Shaping a nanobody against a Roadblock/LAMTOR2 domain protein

The starting design is a 125-residue nanobody that sits with its three CDR loops and part of its framework against a Roadblock/LAMTOR2 domain-containing protein from Zetaproteobacteria. Every structure and binding effect described here comes from computation, not experiment.

Target sequence: MQQNTSIKLDIRLRSILEETCQQYGLRSLLLADHDGLPVCHAGEISHAGMAAIAPELIRVGNHAARLGEYDSITCIALILEDSHLMVLRDVEINGTPYVLALDTTSVPPRIKQVLNTLRDRIAEAMNAYS

Starting nanobody: EVQLVESGGGLVEAGGSLRLSCVASGLTSSIEMMAWFRQVPGQEREFVSHILVDVPFTYYADSVKGRFTISRDNAKNAMYLQMNELKPDDTAVYYCAALTYGRPEGGGYGFYWFWGQGTQVTVSS

Predicted starting complex, target first:
Amino acid sequence: MQQNTSIKLDIRLRSILEETCQQYGLRSLLLADHDGLPVCHAGEISHAGMAAIAPELIRVGNHAARLGEYDSITCIALILEDSHLMVLRDVEINGTPYVLALDTTSVPPRIKQVLNTLRDRIAEAMNAYS
Amino acid sequence: EVQLVESGGGLVEAGGSLRLSCVASGLTSSIEMMAWFRQVPGQEREFVSHILVDVPFTYYADSVKGRFTISRDNAKNAMYLQMNELKPDDTAVYYCAALTYGRPEGGGYGFYWFWGQGTQVTVSS
């Protein structure tokens, strides 16, 4: 662990990710930092490789949106073999960028609301226990 | 459990080069990523670079991009950091780190970090 996170924060973050997976039927969920290093996860499938590349993918996605005269992206979705869907989104908490990565078989209804709610719960936990 | 031993640090003049090595032992099959960090006394540890074990992917902090190259020898369970065009600001203790993914005895699936003891790099102006 690059920086010590309190035991209480680690427990709360894991709980938030696990609850979100259960609520929306996700196979796994990962929070990573801005260097692509995993912070917390739920589920049995490792996403270290996806966390590692996520900052590049999000940067390119936002660039592409700007070239298309849009403001920014909501997320990047990868439709993968064997009916997997990987969704990546940057989030910012107290000026620090993080990445959320989720693995699922179908896009949850109202994906933007799901991601925003998850970001807000993570932010609340970090503010309460940091 | 994974043990990491760094080597290759030393004193070098600005503009010079050094190559750091890190050898992993123990339960090395669980390693998914290896990384270099550095730390100046009184400051937080700073990310330098990481490399994935199973696919050819590397990533670098902006401050070292184009000057440092990370590589790995899977047969030797070794990771290297080639540091070129060294600057006084590169002076630090360099740490090897390994990220494992697994289910330790009595625990849930998770990411676990292991750290070496560090090797000193000093760049004189």

Residues are numbered sequentially along each chain. The binder's Met33, Phe37, Phe47, His50 and Trp113 gather around the target's Leu37. From CDR2, Leu52 and Phe57 cover the target helix carrying Gly49, Ala52 and Ile53, while CDR3 reaches the target's Pro38 and His41. Each step is compared with the baseline, the best design so far.

Does M33Y damage the interface? Yes, binding is predicted to suffer. In CDR1, tyrosine keeps methionine's contact with the target's Leu37 and adds a hydrogen bond to the neighboring Gly36 backbone. However, the binder's His50 loses touch with Leu37, so the rigid ring may disturb a crowded cluster. Met33 stays.

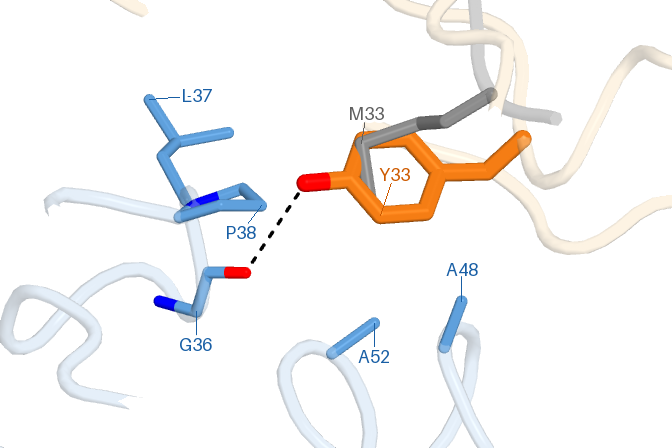
M33Y beside the target's Gly36, Leu37 and Pro38, with the old side chain gray, the new one orange and target residues blue. In every panel, a dashed line is a polar contact in that particular model; a bond that most other predictions lack is treated as absent in the text.

True or false: F111R strengthens binding. False; predicted binding gets much weaker. Phe111 in CDR3 lies against the target's Leu30, Pro38, His41 and Ala48, and with arginine the nanobody has no reliable placement. This largely nonpolar patch probably offers little to a charged side chain.

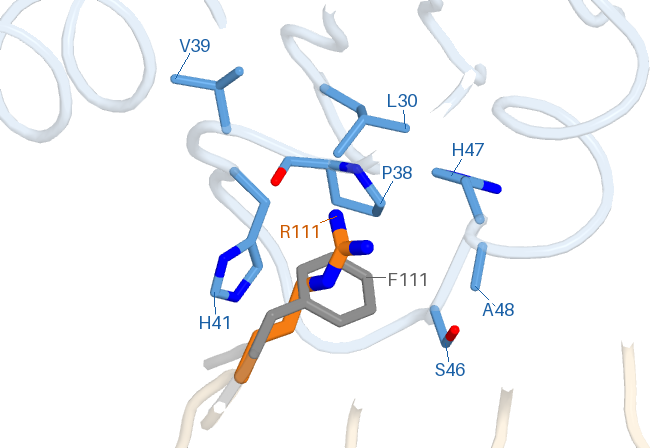
F111R overlaid on the baseline's pose, near the target's Leu30, Pro38, His41 and Ala48.

Does the L52F variant gain or lose affinity? It is predicted to lose a great deal. The binder's Leu52 rests on the target's Gly49 and Ala52, and phenylalanine leaves the docking uncertain. Such small target residues let the helix come close, which may leave too little room for a ring.

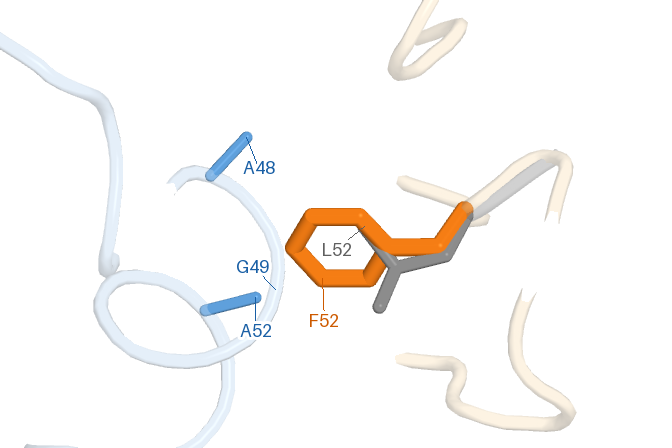
L52F overlaid on the baseline's pose, by the target's Ala48, Gly49 and Ala52.

Would one expect W113I to bind less well than the baseline? Yes, far weaker binding is expected. Trp113 in CDR3 leans on the target's Leu37, while the isoleucine variant finds no dependable pose. Both residues are hydrophobic, so the breadth of the tryptophan ring seems to matter.

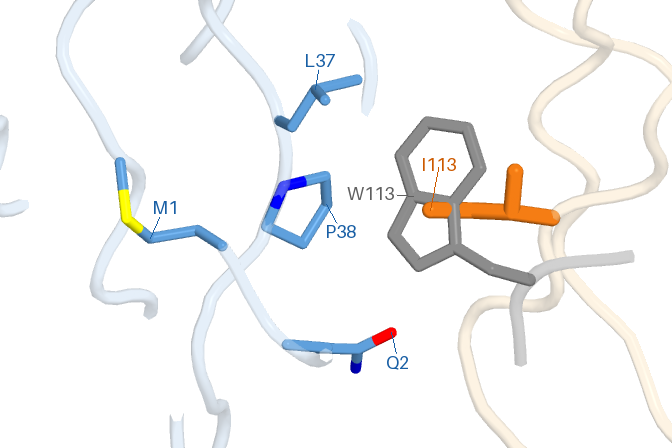
W113I with the target's Met1, Gln2, Leu37 and Pro38.

Does F57A improve or worsen binding? It worsens predicted binding sharply. Phe57 covers the target's Ala52 and Ile53, and with alanine no convincing complex forms in the model. A lone methyl group presumably cannot shield that stretch of helix.

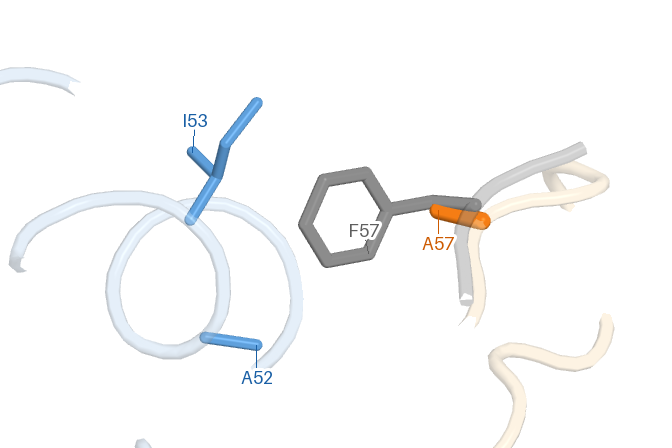
F57A opposite the target's Ala52 and Ile53.

Would F57Y count as an affinity-maturing change? Yes, it matures predicted affinity. Tyrosine keeps the ring against the target's Ala52 and Ile53 and adds a hydrogen bond to its Glu56. A hydroxyl appears well suited to this boundary between nonpolar and charged surface. Tyr57 joins the baseline.

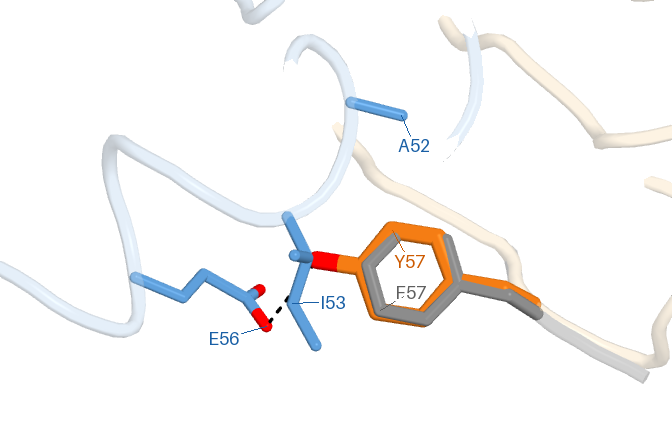
F57Y with the target's Ala52, Ile53 and Glu56.

Does L52A+Y59K+L99E harm the interface? Yes, modelled binding suffers badly. The binder's Leu52, Tyr59 and Leu99 had touched the target's helix, Asp35 and Pro38 respectively, and the variant cannot be placed with confidence. Shrinking one leucine and putting charge in place of another could both be costly, but the blame cannot be divided.

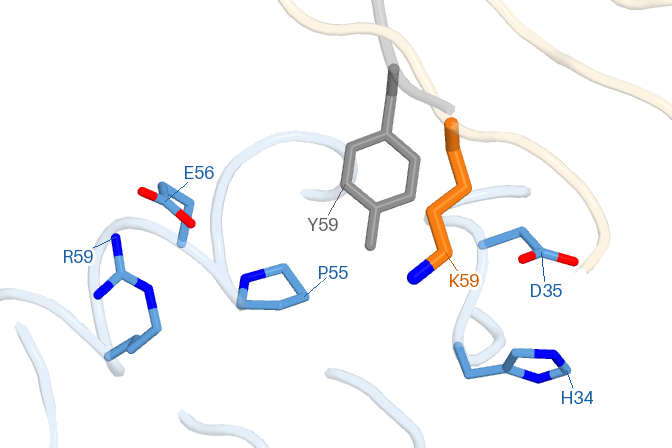
Y59K, one of this step's replacements, near the target's His34, Asp35 and Glu56.

True or false: V53T+V55G+Y57F tightens binding. False; computed binding is far weaker, with no trustworthy pose. Restoring Phe57 removes the hydroxyl that bonded to the target's Glu56, yet the starting design docked with phenylalanine there. That points toward the replaced valines, although neither had steady target contact. One or both may support the shape of CDR2.

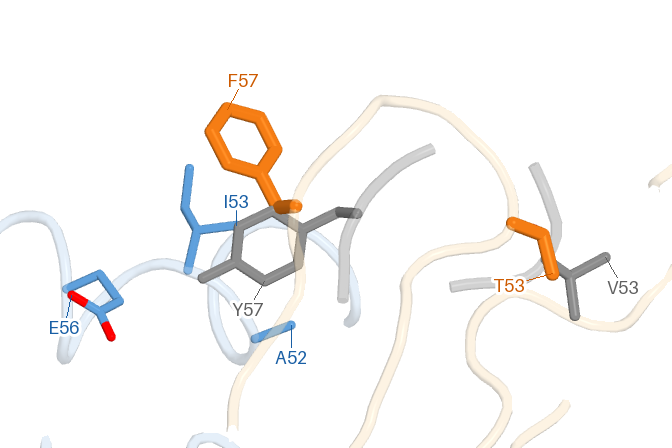
Y57F and V53T, with the target's Ala52, Ile53 and Glu56.

Does Y59K alone gain or lose affinity? It loses affinity in the prediction. Like tyrosine, lysine touches the target's Asp35, and it adds a hydrogen bond to the neighboring His34 backbone. Some contacts appear elsewhere, but the binder's His50 loses the target's Leu37 and Ala52, and its Glu32 loses Ala48. Those losses may outweigh the appeal of a positive charge near an aspartate. The baseline keeps Tyr59.

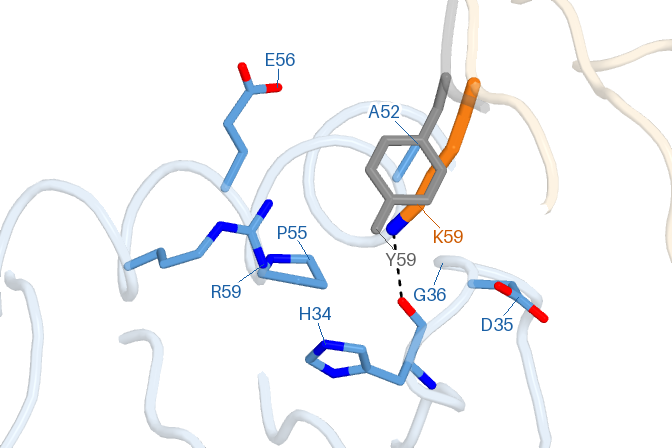
Y59K among the target's His34, Asp35, Glu56 and Arg59.

Should Y57E be expected to bind less well than the baseline? Yes, much weaker binding is anticipated. Tyr57's ring contacts and hydrogen bond give way to an unresolved pose. Glutamate covers the target's Ala52 and Ile53 poorly and probably repels its Glu56. Together with the alanine result, this suggests the position needs a ring.

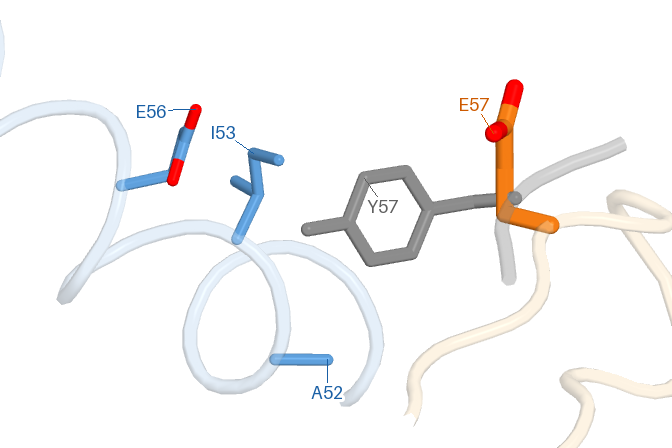
Y57E facing the target's Ala52, Ile53 and Glu56.

Does L99Y improve or worsen binding to the target? It improves predicted binding. Leucine at this CDR3 position touched only the target's Pro38, whereas tyrosine also reaches Ser46 and Ala48 and hydrogen bonds to His41. The binder's Met33 moves from the target's Leu37 to Pro38 and Ala48, and its Tyr101 gives up His41 and Ser46. The longer side chain seems to fill this site while finding a polar partner, and Tyr99 is carried forward.

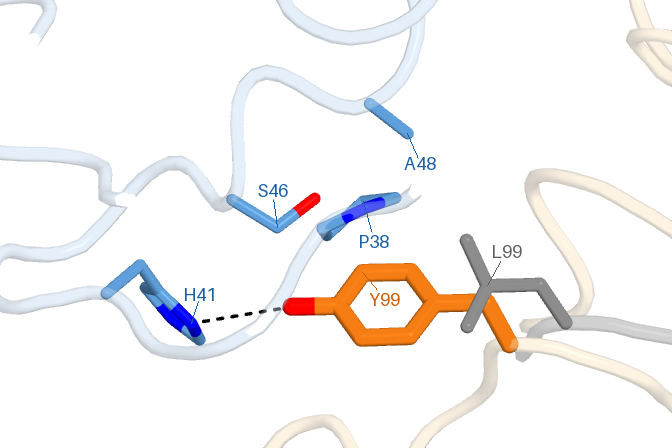
L99Y with the target's Pro38, His41, Ser46 and Ala48.

Would H50W+Y99F+F111L be considered affinity-maturing? No, it erodes predicted affinity severely, and the pose shifts. In CDR2, Trp50 keeps the hydrogen bond to the target's Asp35 backbone but loses Leu37. Phe99 lacks the hydroxyl that bonded to the target's His41. Leu111 still touches His41 but loses the backbone hydrogen bond that Phe111 by now makes to the target's Arg14. With so much moving, no single replacement can be blamed.

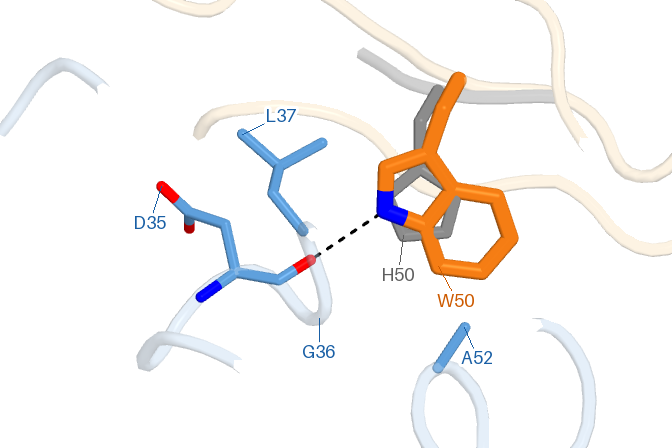
H50W, one of this step's replacements, by the target's Asp35, Gly36, Leu37 and Ala52.

Does G107I hurt the interface? No, binding likely holds at about the same predicted level. Gly107 in CDR3 only grazes the target's Ile7, while isoleucine settles against both Ile7 and Ile11. The added nonpolar contact brings no clear benefit, for reasons the contacts do not reveal, and Gly107 remains.

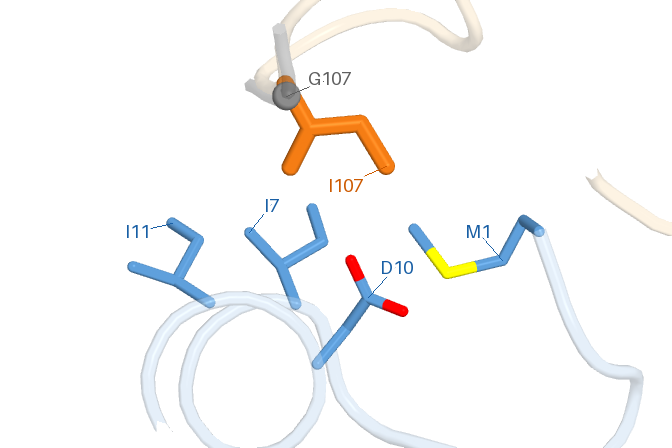
G107I near the target's Ile7, Asp10 and Ile11.

True or false: Y59V+G108P+Y109R strengthens binding. True, predicted binding improves. Val59 only brushes the target's Asp35 and Ala52, where tyrosine had lain against Asp35 and Glu56. In CDR3, Pro108 meets the target's Ile11, which glycine did not, and position 109 has no steady contact before or after. The binder's Tyr112 also gains the target's Asp10. Proline may stiffen the loop usefully, but the credit belongs to the set, and all three enter the baseline.

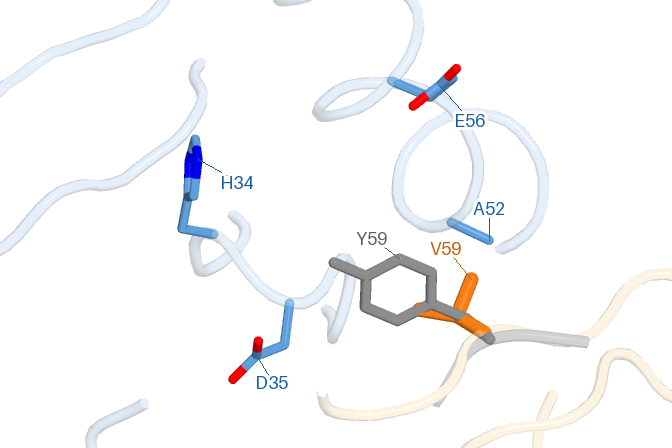
Y59V, one of this step's replacements, near the target's Asp35, Ala52 and Glu56.

Does the L52Y variant gain affinity or lose it? The model predicts a heavy loss. Tyrosine still touches the target's Gly49 but trades Ala52 for Ala48. As with phenylalanine, a ring seems to fit poorly where leucine sits close against the helix, so Leu52 stays.

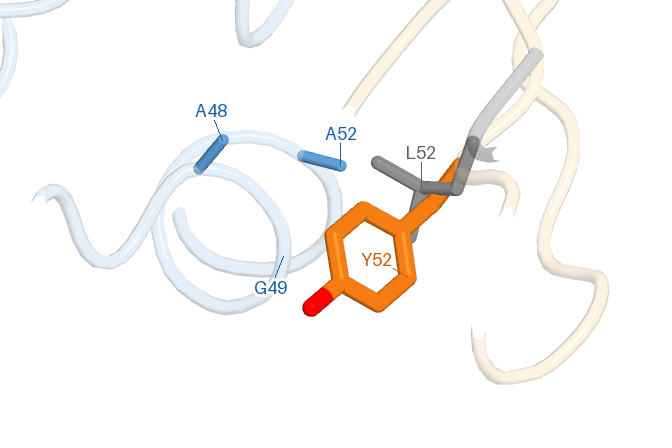
L52Y against the target's Ala48, Gly49 and Ala52.

Would one anticipate weaker binding from P108Y than from the baseline? No, comparable binding is predicted. Tyrosine touches the target's Ile11 just as proline does, which suggests that proline's rigidity is not essential and that this spot accepts quite different shapes. The baseline retains Pro108.

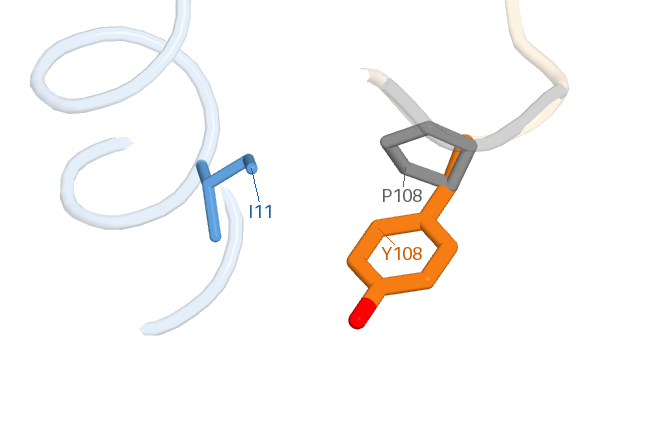
P108Y beside the target's Ile11.

Does E32F+L52Y+P104S improve or worsen binding? It worsens modelled binding greatly. In CDR1, Phe32 gives up glutamate's hydrogen bond to the target's Ser46 and touches Pro38 and Ile45 instead. In CDR3, Ser104 loses proline's contact with the target's Ile7. Tyr52 gains a hydrogen bond to the target's Ala52 backbone, but the binder's Met33 and His50 both lose that alanine. L52Y was very costly alone, so the effects of the other two remain unclear.

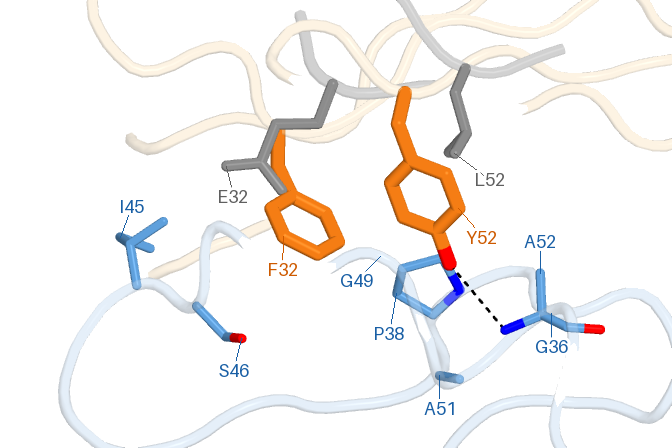
L52Y and E32F, with the target's Pro38, Ile45, Ser46, Gly49 and Ala52.

Is L52Y+G107S+F111S an affinity-maturing change? No, computed affinity falls steeply, and no credible pose emerges. The variant again puts a ring against the target's Gly49 and Ala52, alters a glycine that scarcely reaches Ile7, and removes the ring lying on His41. Losing Phe111 plausibly adds to the trouble at position 52, though this step cannot separate them.

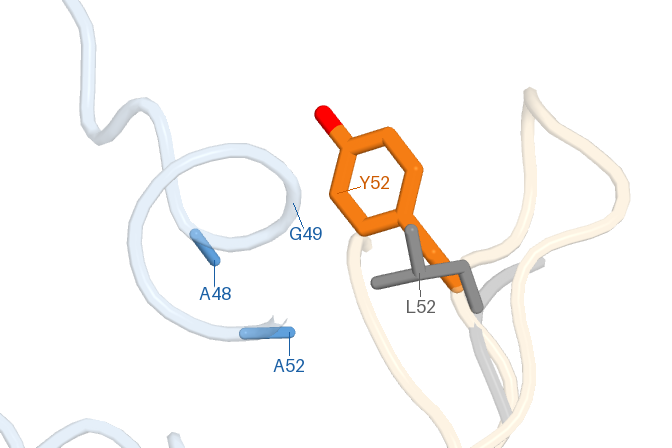
L52Y, one of this step's replacements, by the target's Ala48, Gly49 and Ala52.

The best design overall carries F57Y+Y59V+L99Y+G108P+Y109R. It is predicted to bind far better than the start, with a confidently modelled interface.

Final nanobody: EVQLVESGGGLVEAGGSLRLSCVASGLTSSIEMMAWFRQVPGQEREFVSHILVDVPYTVYADSVKGRFTISRDNAKNAMYLQMNELKPDDTAVYYCAAYTYGRPEGGPRGFYWFWGQGTQVTVSS

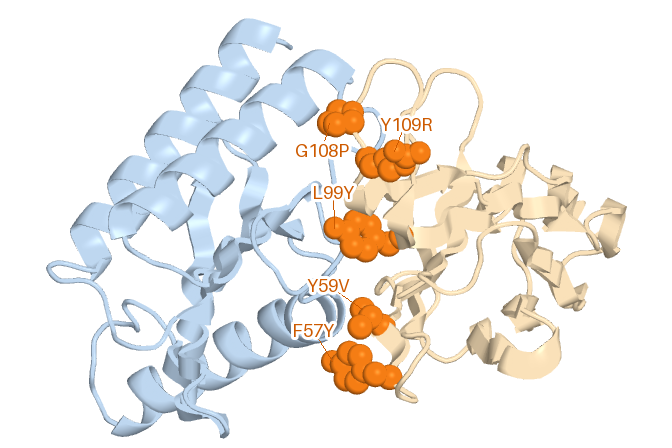
The whole final complex, with the target pale blue, the binder pale orange and side chains that differ from the start as orange spheres.

The predictions favor a binder that surrounds the target's Leu37 and Pro38 with nonpolar and aromatic side chains. Met33, Phe37, Phe47, His50 and Trp113 do this in the final design, with methionine preferred to tyrosine at 33 and tryptophan to isoleucine at 113. Near the target's His41, they favor tyrosine at binder position 99, for both contact and a hydrogen bond, and phenylalanine at 111. The binder's Glu32 and His50 keep their hydrogen bonds to the target's Ser46 and Asp35 backbone.

Along the target's Gly49, Ala52 and Ile53, the models prefer leucine at binder position 52 and a ring at 57. Tyrosine does best there, although its bond to Glu56 is not a steady feature of the final model. The CDR3 stretch facing the target's Ile7 and Ile11 is more forgiving, and extra bulk at 107 or 108 makes little difference.

The predictions argue against rings at binder position 52, alanine or glutamate at 57, lysine at 59 and arginine at 111, and they advise care with the binder's Val53 and Val55. Added hydrogen bonds fare best when the nonpolar contact beneath them is preserved.